# Mutating a minibinder against a bacterial nucleotidyltransferase

Target, a bacterial nucleotidyltransferase: MTSAFERLLADLSEAGVDYILVGGLAVAFCGHVRATEDVDILVQVDDENLARLLEVLAGFGEGAASGLQADDFTLEEGAIRVVEEFPLDIFTQMSGYRYEDLESMTTTRRVNDHTIRHLNIEGLITLKEESLRDKDQMDVAALRRIQEEEE

Starting binder, 66 residues: NEKKERPKIELPRFFKDPKALLEILEKLLEEGKPFITIDFSYFSKEDIEEVLKFLDKKGTVFKFRR

Here is the predicted structure of the unmutated complex.
């Protein structure tokens, strides 16, 4: 049985959406497992990608995102939050970084029959290392430990 | 049918006053689910989390900036 977030990420991948899973779920995929309820994605801002994204979002949950338009996705800090079975945060820029800045620091993971693209350890550290949040600094410390052990 | 056009509301910036923001959000969400844009630039992380918790209970879509 596929969870709601696994279905969403699979739909994004199958539709060819240029996205990167980030945040706590990506940290968990990299080996630092902790409770997380949000799904966070960083998306490329271009017309064709946003059209594909919006098509997937229209089928997400009960369709709360159906009224979103491409021009709602501006290149700025912050997110569009879609609240369905879980909160989905859609970013266009994080800590000054855009999709294009981070896409070389990604890896994939198979979840059931689907491939999910997420930020790797290097990318997560890049996003989090200047953060003043205690949780982000704890993530960075854990991720650096994992990185050292895998060498 | 109309093209699912949800009213779009951009709230004024609130200077570290999450209670005032929550009161406005409660009123706006009583009659529908507008697409609300909220500027969190002057809010602490804790205040942002409080507002997000409230909005998450309403099952809606919104935009926030930092």
């Amino acid at each position: 049985m596929t969870s709601a977030f696994e279905r969403l990420l699979a739909d994004l991948s199958e539709a060819g959406v240029d996205y990167i899973l980030v945040g706590g779920l990506a940290v968990a995929f990299c080996g630092h497992v902790r409770a997380t309820e949000d799904v966070d994605i960083l998306v490329q801002v271009d017309d064709e990608n946003l059209a594909r994204l919006l098509e997937v979002l229209a089928g997400f949950g009960e369709g709360a995102a159906s009224g979103l338009q491409a021009d709602d996705f501006t290149l700025e800090e912050g997110a569009i939050r879609v609240v369905e079975e879980f909160p989905l945060d859609i970013f266009t820029q994080m800590s000054g970084y855009r999709y294009e800045d981070l896409e070389s620091m990604t890896t994939t993971r198979r979840v059931n029959d689907h491939t999910i693209r997420h930020l790797n350890i290097e990318g997560l550290i890049t996003l989090k290392e200047e953060s003043l949040r205690d949780k982000d600094q704890m993530d960075v410390a854990a991720l650096r430990r994992i990185q050292e052990e895998e060498e | 049918n109309e093209k699912k056009e949800r009213p779009k509301i951009e709230l004024p910036r609130f200077f570290k006053d999450p209670k005032a923001l929550l009161e406005i959000l409660e009123k706006l969400l009583e009659e529908g689910k507008p697409f609300i844009t909220i500027d969190f630039s002057y809010f602490s992380k804790e205040d942002i989390e409080e507002v997000l918790k409230f909005l998450d209970k309403k099952g809606t879509v919104f935009k926030f900036r930092r």

The site centers on the target's A79–V83 strand, the loops and short helix between E62 and G78, and the separate loop residue R133. The binder meets it with its third strand, helped by its other strands, second helix and terminal loops.

All structures and outcomes here are computed, not measured. Each candidate is made from and compared with the incumbent, the best design so far.

## F62Y + K63E

Q: How does the binder fare with F62Y + K63E, both in its third strand?

A: The pair scores far below the starting design, which stays the incumbent. No reliable bound structure emerges. Originally, F62 pairs backbones with target R81 and rests against it, while K63 hydrogen-bonds to target D72 and T74, touches I80 and forms a salt bridge with E76. Glutamate at 63 would plausibly repel this acidic patch, but neither mutation is tested alone.

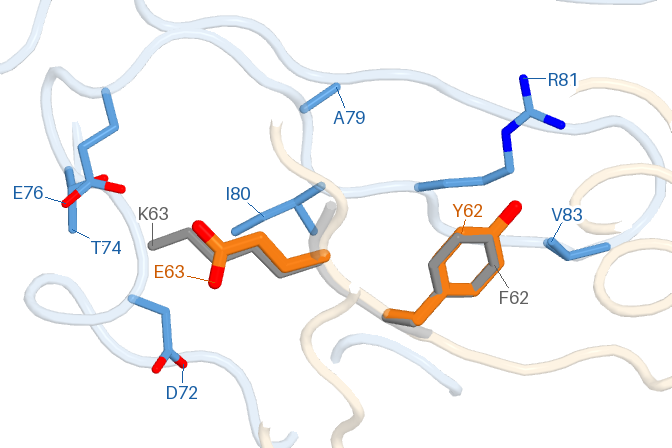
F62Y + K63E with target residues including D72, T74, E76 and R81; old side chains are gray, new ones orange and target residues blue. These views use one predicted model apiece and draw its polar contacts as dashes; only those that persist from model to model count as bonds in the text.

## K4I

Q: What does K4I do in the binder's N-terminal loop?

A: It is predicted to bind more tightly and becomes the incumbent. K4 has no lasting contact with the target, whereas I4 makes a backbone hydrogen bond to target S66. Isoleucine's side chain cannot hydrogen-bond, so its branched shape may help by holding the loop in a suitable conformation.

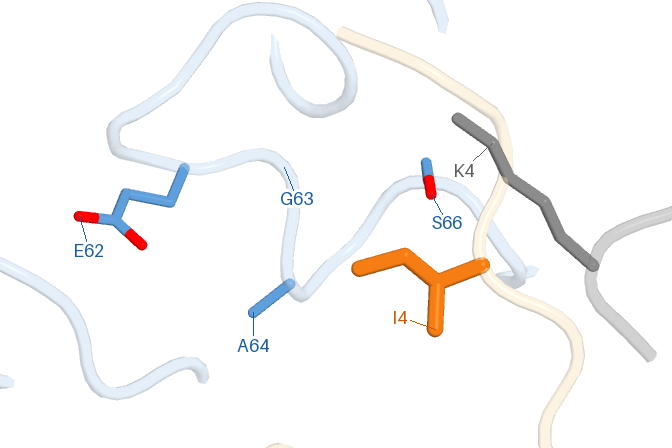
K4I with target E62, G63, A64 and S66.

## K3N

Q: What follows from K3N, one position earlier in that loop?

A: The modelled interaction gets weaker, and K3 stays. Lysine lies against target S66, but the shorter asparagine finds no stable partner. The bond from binder I4 to S66 also disappears, suggesting that these neighbors hold the loop together.

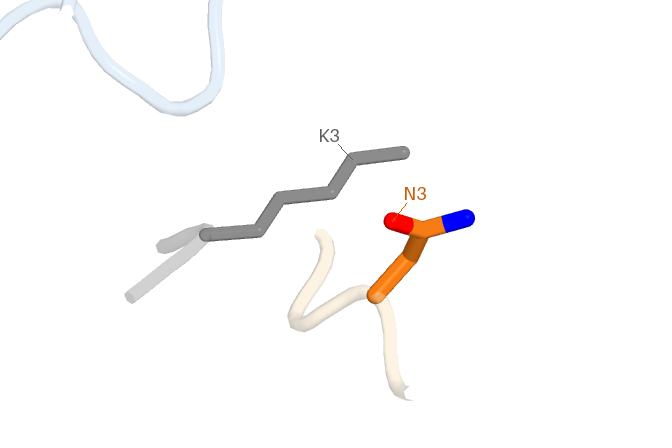
K3N, with the old binder laid onto the new pose and no target residue near enough to draw.

## K3T

Q: How does K3T compare with the incumbent?

A: It is computed to be unfavorable and is dropped. Threonine only grazes target S66 and G67, and the I4 bond is lost again. Both short polar replacements seem to lack lysine's reach.

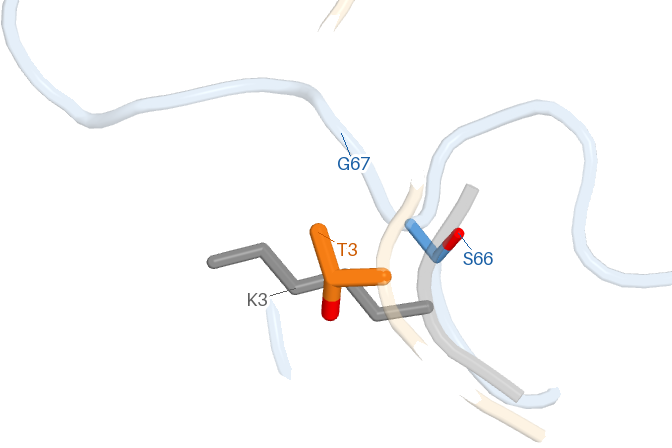
K3T with target S66 and G67.

## R65K

Q: What is the effect of R65K in the binder's third strand?

A: The result is a predicted loss, so R65 remains. Both side chains lie against target E76, but only arginine forms a salt bridge. Its longer reach and broad guanidinium group probably meet the carboxylate in a way that lysine, despite the same charge, cannot.

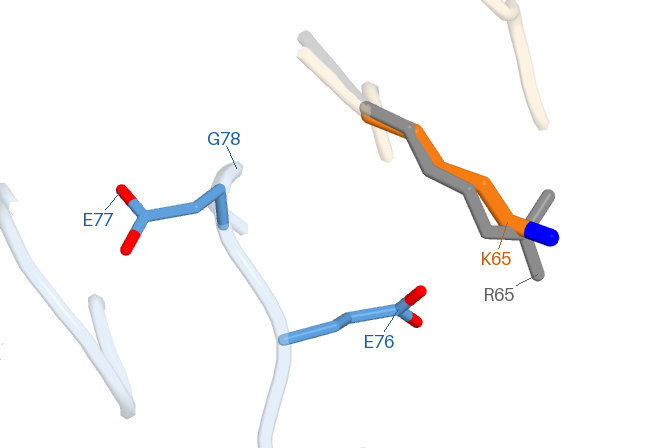
R65K with target E76, E77 and G78.

## T60M

Q: What happens with T60M, in the loop leading into that strand?

A: This candidate is predicted to bind far more weakly and is discarded. T60 makes a backbone hydrogen bond with target V83, while methionine merely brushes R81, V82 and V83. Binder K45 gains contact with target R133, but the I4 bond goes. Threonine may set up the backbone for strand pairing.

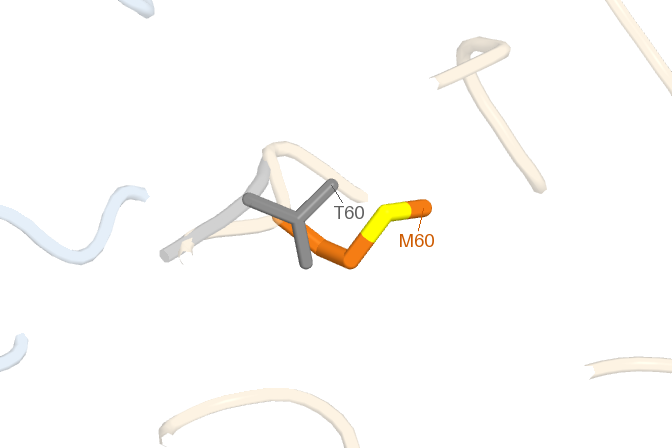
T60M, with no target residue near enough to draw.

## F62H

Q: Where does F62H, in the third strand, leave the binder?

A: It scores about level with the incumbent, which keeps F62. Histidine preserves the backbone bond to target R81 but gives up phenylalanine's side-chain contact with it. Binder F64 now touches R81, perhaps compensating.

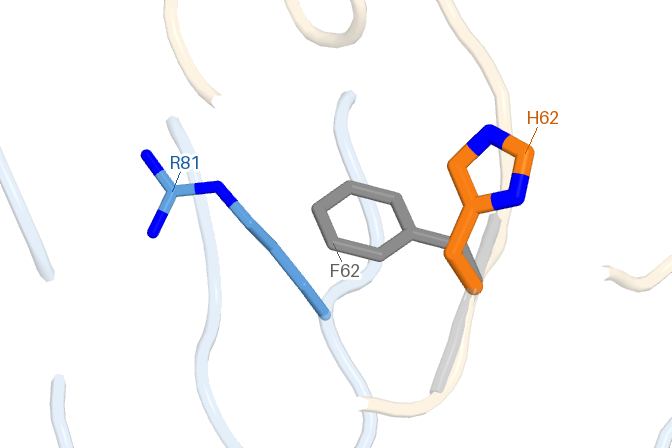
F62H with target R81.

## E2M + R6K

Q: What comes of E2M + R6K in the N-terminal loop?

A: Together they score below the incumbent and are not kept. E2 skims target S66, whereas M2 has no persistent contact. K6 preserves R6's hydrogen bond to the backbone of target A64. Binder K45 gains contact with R133, and I4 loses its bond to S66. The loop may be displaced, though either mutation could be responsible.

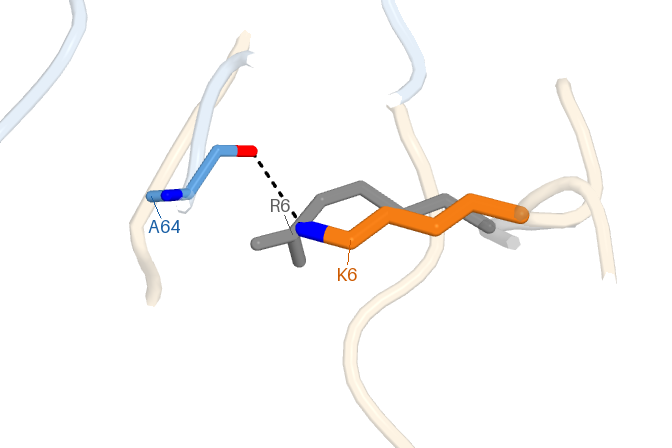
R6K with target A64.

## R66K

Q: Does R66K, at the binder's C-terminus, change anything?

A: Predicted binding is essentially unchanged, and the incumbent stands. Lysine adds a backbone hydrogen bond with target E77, and binder K45 comes against target R133. Like arginine, however, K66 puts a positive charge near R133, so any repulsion presumably persists.

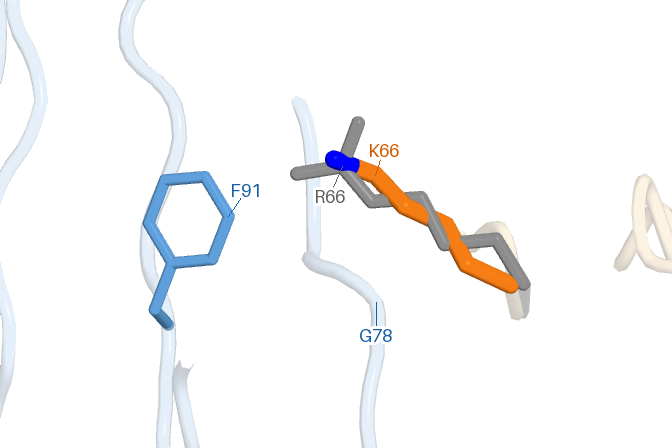
R66K with target G78 and F91.

## K45R + K58N

Q: How do K45R + K58N, both in the binder's second helix, perform?

A: The modelled interaction gets stronger, making this the new incumbent. R45 lies against target R133, where the incumbent's K45 is only a nearby like charge. Arginines can stack despite their charges, which may apply here. Position 58 has no regular target contact before or after.

Elsewhere, binder F64 gains contact with R81 and binder R66 pairs backbones with E77, while F35 loses contact with target I80 and D56 with target V83. Neither mutation can be credited separately.

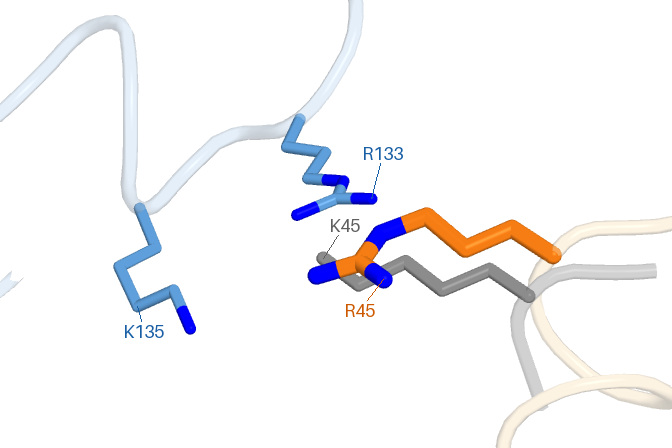
K45R with target R133 and K135.

## R66Q

Q: What does R66Q do at the C-terminus?

A: It brings a predicted gain and is carried forward. Glutamine keeps the backbone bond with target E77, and binder D56 regains contact with target V83. The contacts at 66 itself do not explain the gain. Shedding a positive charge in the vicinity of target R133 may help, consistent with lysine making no difference.

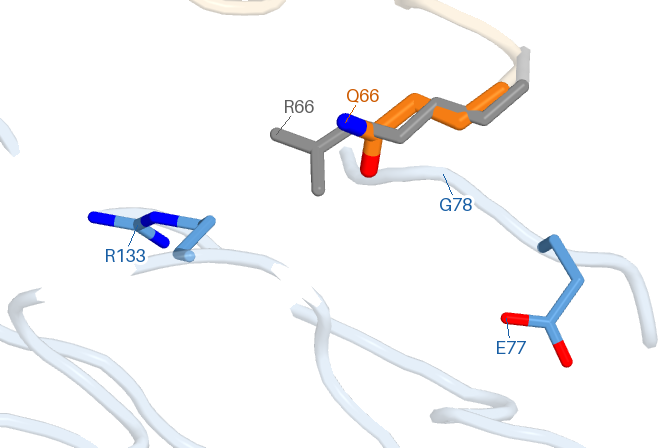
R66Q with target E77, G78 and R133.

## F35L

Q: How does F35L, in the binder's second strand, turn out?

A: It is computed to be strongly unfavorable, and F35 is retained. Leucine still touches target L68 and D72, as phenylalanine does. Binder K8 gains a salt bridge with target D71, while I4 loses its bond to S66. A smaller, nonaromatic side chain may fill this space less well and let the binder shift.

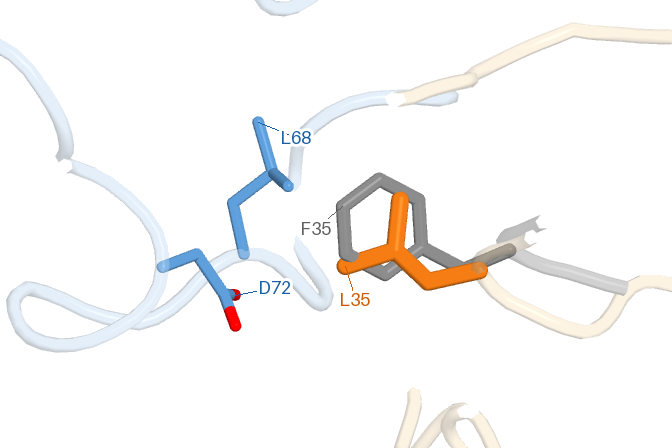
F35L with target L68 and D72.

## F35I

Q: And what of F35I at the same position?

A: It scores far below the incumbent and is set aside. Isoleucine touches target G67 in place of L68 and D72. Binder F64 loses its packing with target G78 and A79, and the I4 bond vanishes. Taken with leucine, this suggests that the position needs the ring's size or shape as well as hydrophobicity.

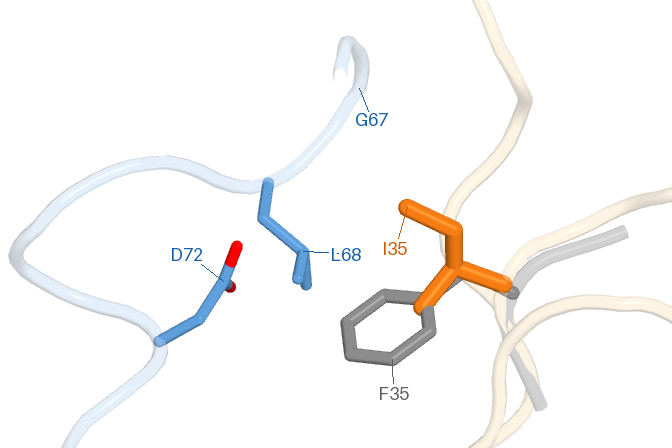
F35I with target G67, L68 and D72.

## D56F

Q: What results from D56F in the second helix?

A: A large predicted loss results, so D56 stays. Aspartate forms a salt bridge with target R81 and touches V83. Phenylalanine keeps V83 and reaches P87, but cannot pair with R81's charge. The added nonpolar contact apparently does not make up for the bridge.

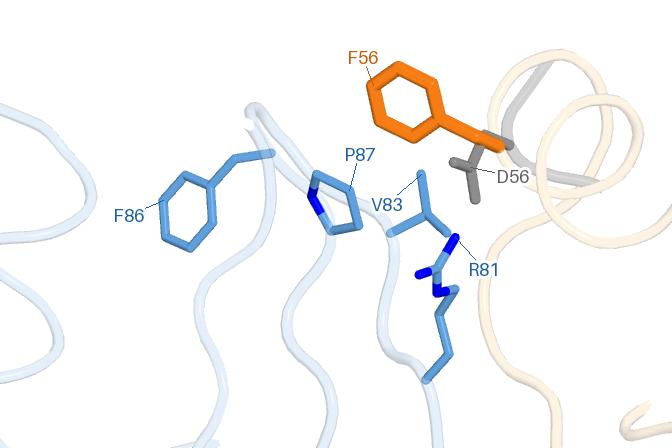
D56F with target R81, V83, F86 and P87.

## F62A + R65F

Q: How does the third strand respond to F62A + R65F?

A: The modelled interaction gets much weaker, and the incumbent holds. A62 keeps the backbone bond with target R81. F65 still lies against target E76 but cannot form arginine's salt bridge, and binder K63 loses its bridge to E76 too. Binder Q66 gains contact with G78. Leaving E76 without these partners may be costly, but this candidate cannot separate the mutations.

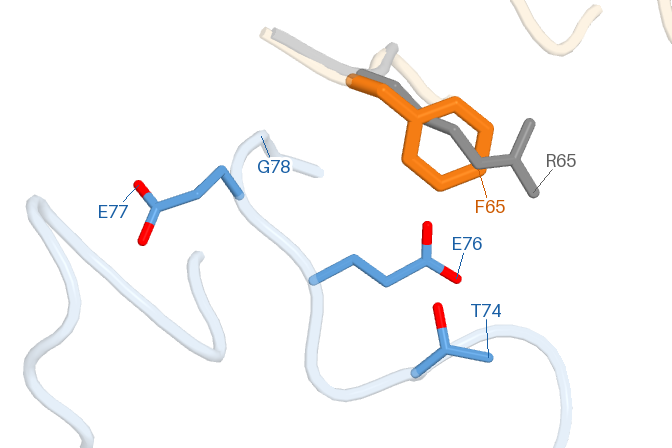
R65F with target T74, E76, E77 and G78.

## V61A

Q: What is the outcome of V61A in the same strand?

A: It is predicted to bind much more weakly and goes no further. Valine nestles among target A64, L68 and V82, while alanine reaches only V82, probably leaving a hydrophobic gap. The I4 bond is lost as well. New contacts from binder K8, F35 and F62, to target D71, I80 and R81 respectively, do not compensate.

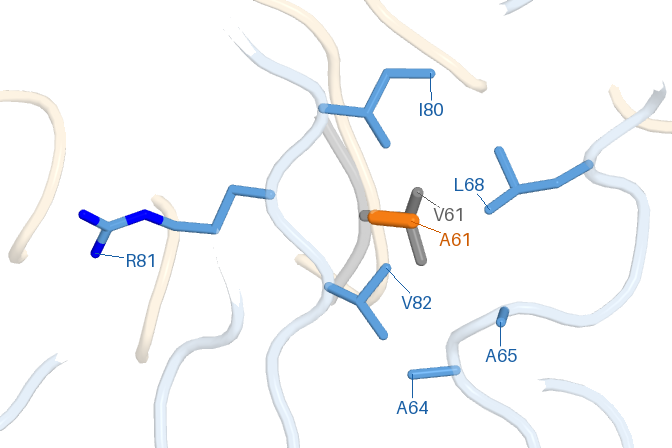
V61A with target residues including A64, L68 and V82.

## F62A

Q: What does F62A do on its own?

A: It is computed to be highly unfavorable and is not adopted. The backbone bond with target R81 survives, so the contacts do not explain the result. Because histidine is tolerated in an earlier incumbent, a ring here may support the strand or the binder's fold. This mutation alone could account for the large loss with F62A + R65F.

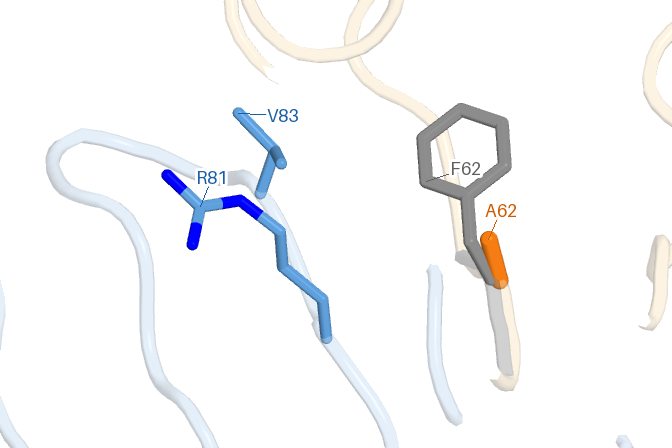
F62A with target R81 and V83.

## Q66M

Q: How does Q66M fare at the end of the chain?

A: It scores about the same as the incumbent, so Q66 remains. Methionine keeps the backbone bond with target E77 and adds contact with G78, without a clear predicted benefit. Both residues are uncharged, fitting the idea that charge matters more here than polarity.

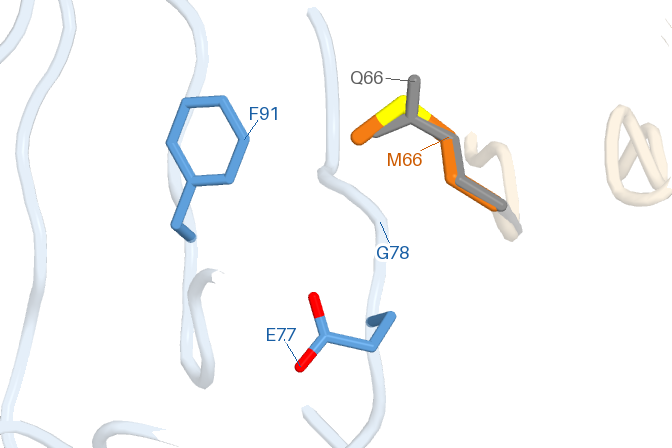
Q66M with target E77, G78 and F91.

## R45Q

Q: What happens with R45Q in the second helix?

A: The modelled interaction holds steady, and the incumbent keeps R45. Glutamine still lies against target R133 and replaces the like-charge pairing with a hydrogen bond. That looks like better chemistry, but may only offset what arginine offers through stacking.

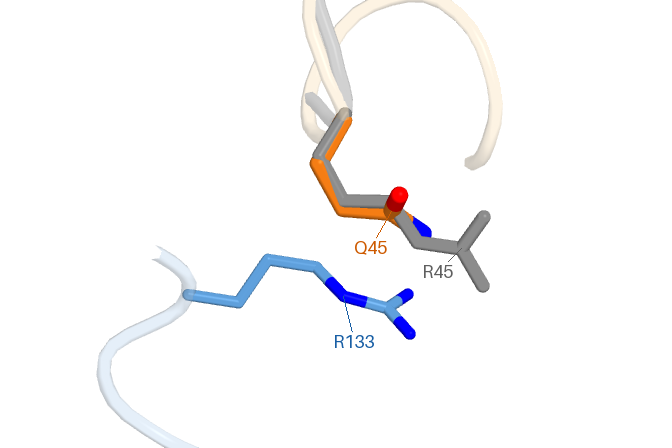
R45Q with target R133.

## The final design

The best design overall carries K4I + K45R + K58N + R66Q. It scores far above the start, and its interface is predicted with confidence.

Final sequence: NEKIERPKIELPRFFKDPKALLEILEKLLEEGKPFITIDFSYFSREDIEEVLKFLDKNGTVFKFRQ

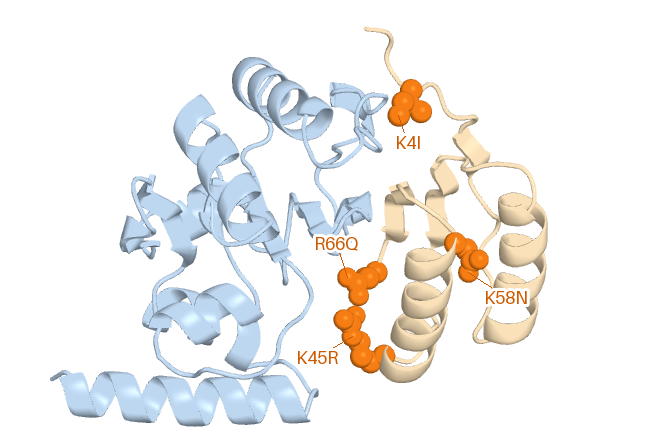
The final complex, with the target pale blue, the binder pale orange and side chains that differ from the start as orange spheres.

## What this target wants from a binder

The predictions favor a binder strand that pairs edge to edge with the target, with binder positions 60, 62, 64 and 66 making backbone bonds to target V83, R81, A79 and E77. Side chains matter even there: threonine is favored over methionine at 60, a ring over alanine at 62, and an uncharged residue at 66.

Around target L68, the predictions favor well-fitted hydrophobic groups, namely valine at binder 61 and phenylalanine at 35. They also favor complementary charges, with binder D56 facing target R81, and K63 and R65 facing target E76. Beside target R133, arginine and glutamine serve about equally at binder 45.

In the binder's N-terminal loop, K3 and I4 are favored. The backbone bond from I4 to target S66 disappears in many candidates predicted to bind more weakly, although that does not establish a cause.

The changes to avoid, by these predictions, are shrinking binder residues 3, 35 or 61, stripping the ring from 62, and giving up salt bridges to target E76 or R81, even for lysine at 65 or extra nonpolar contact at 56.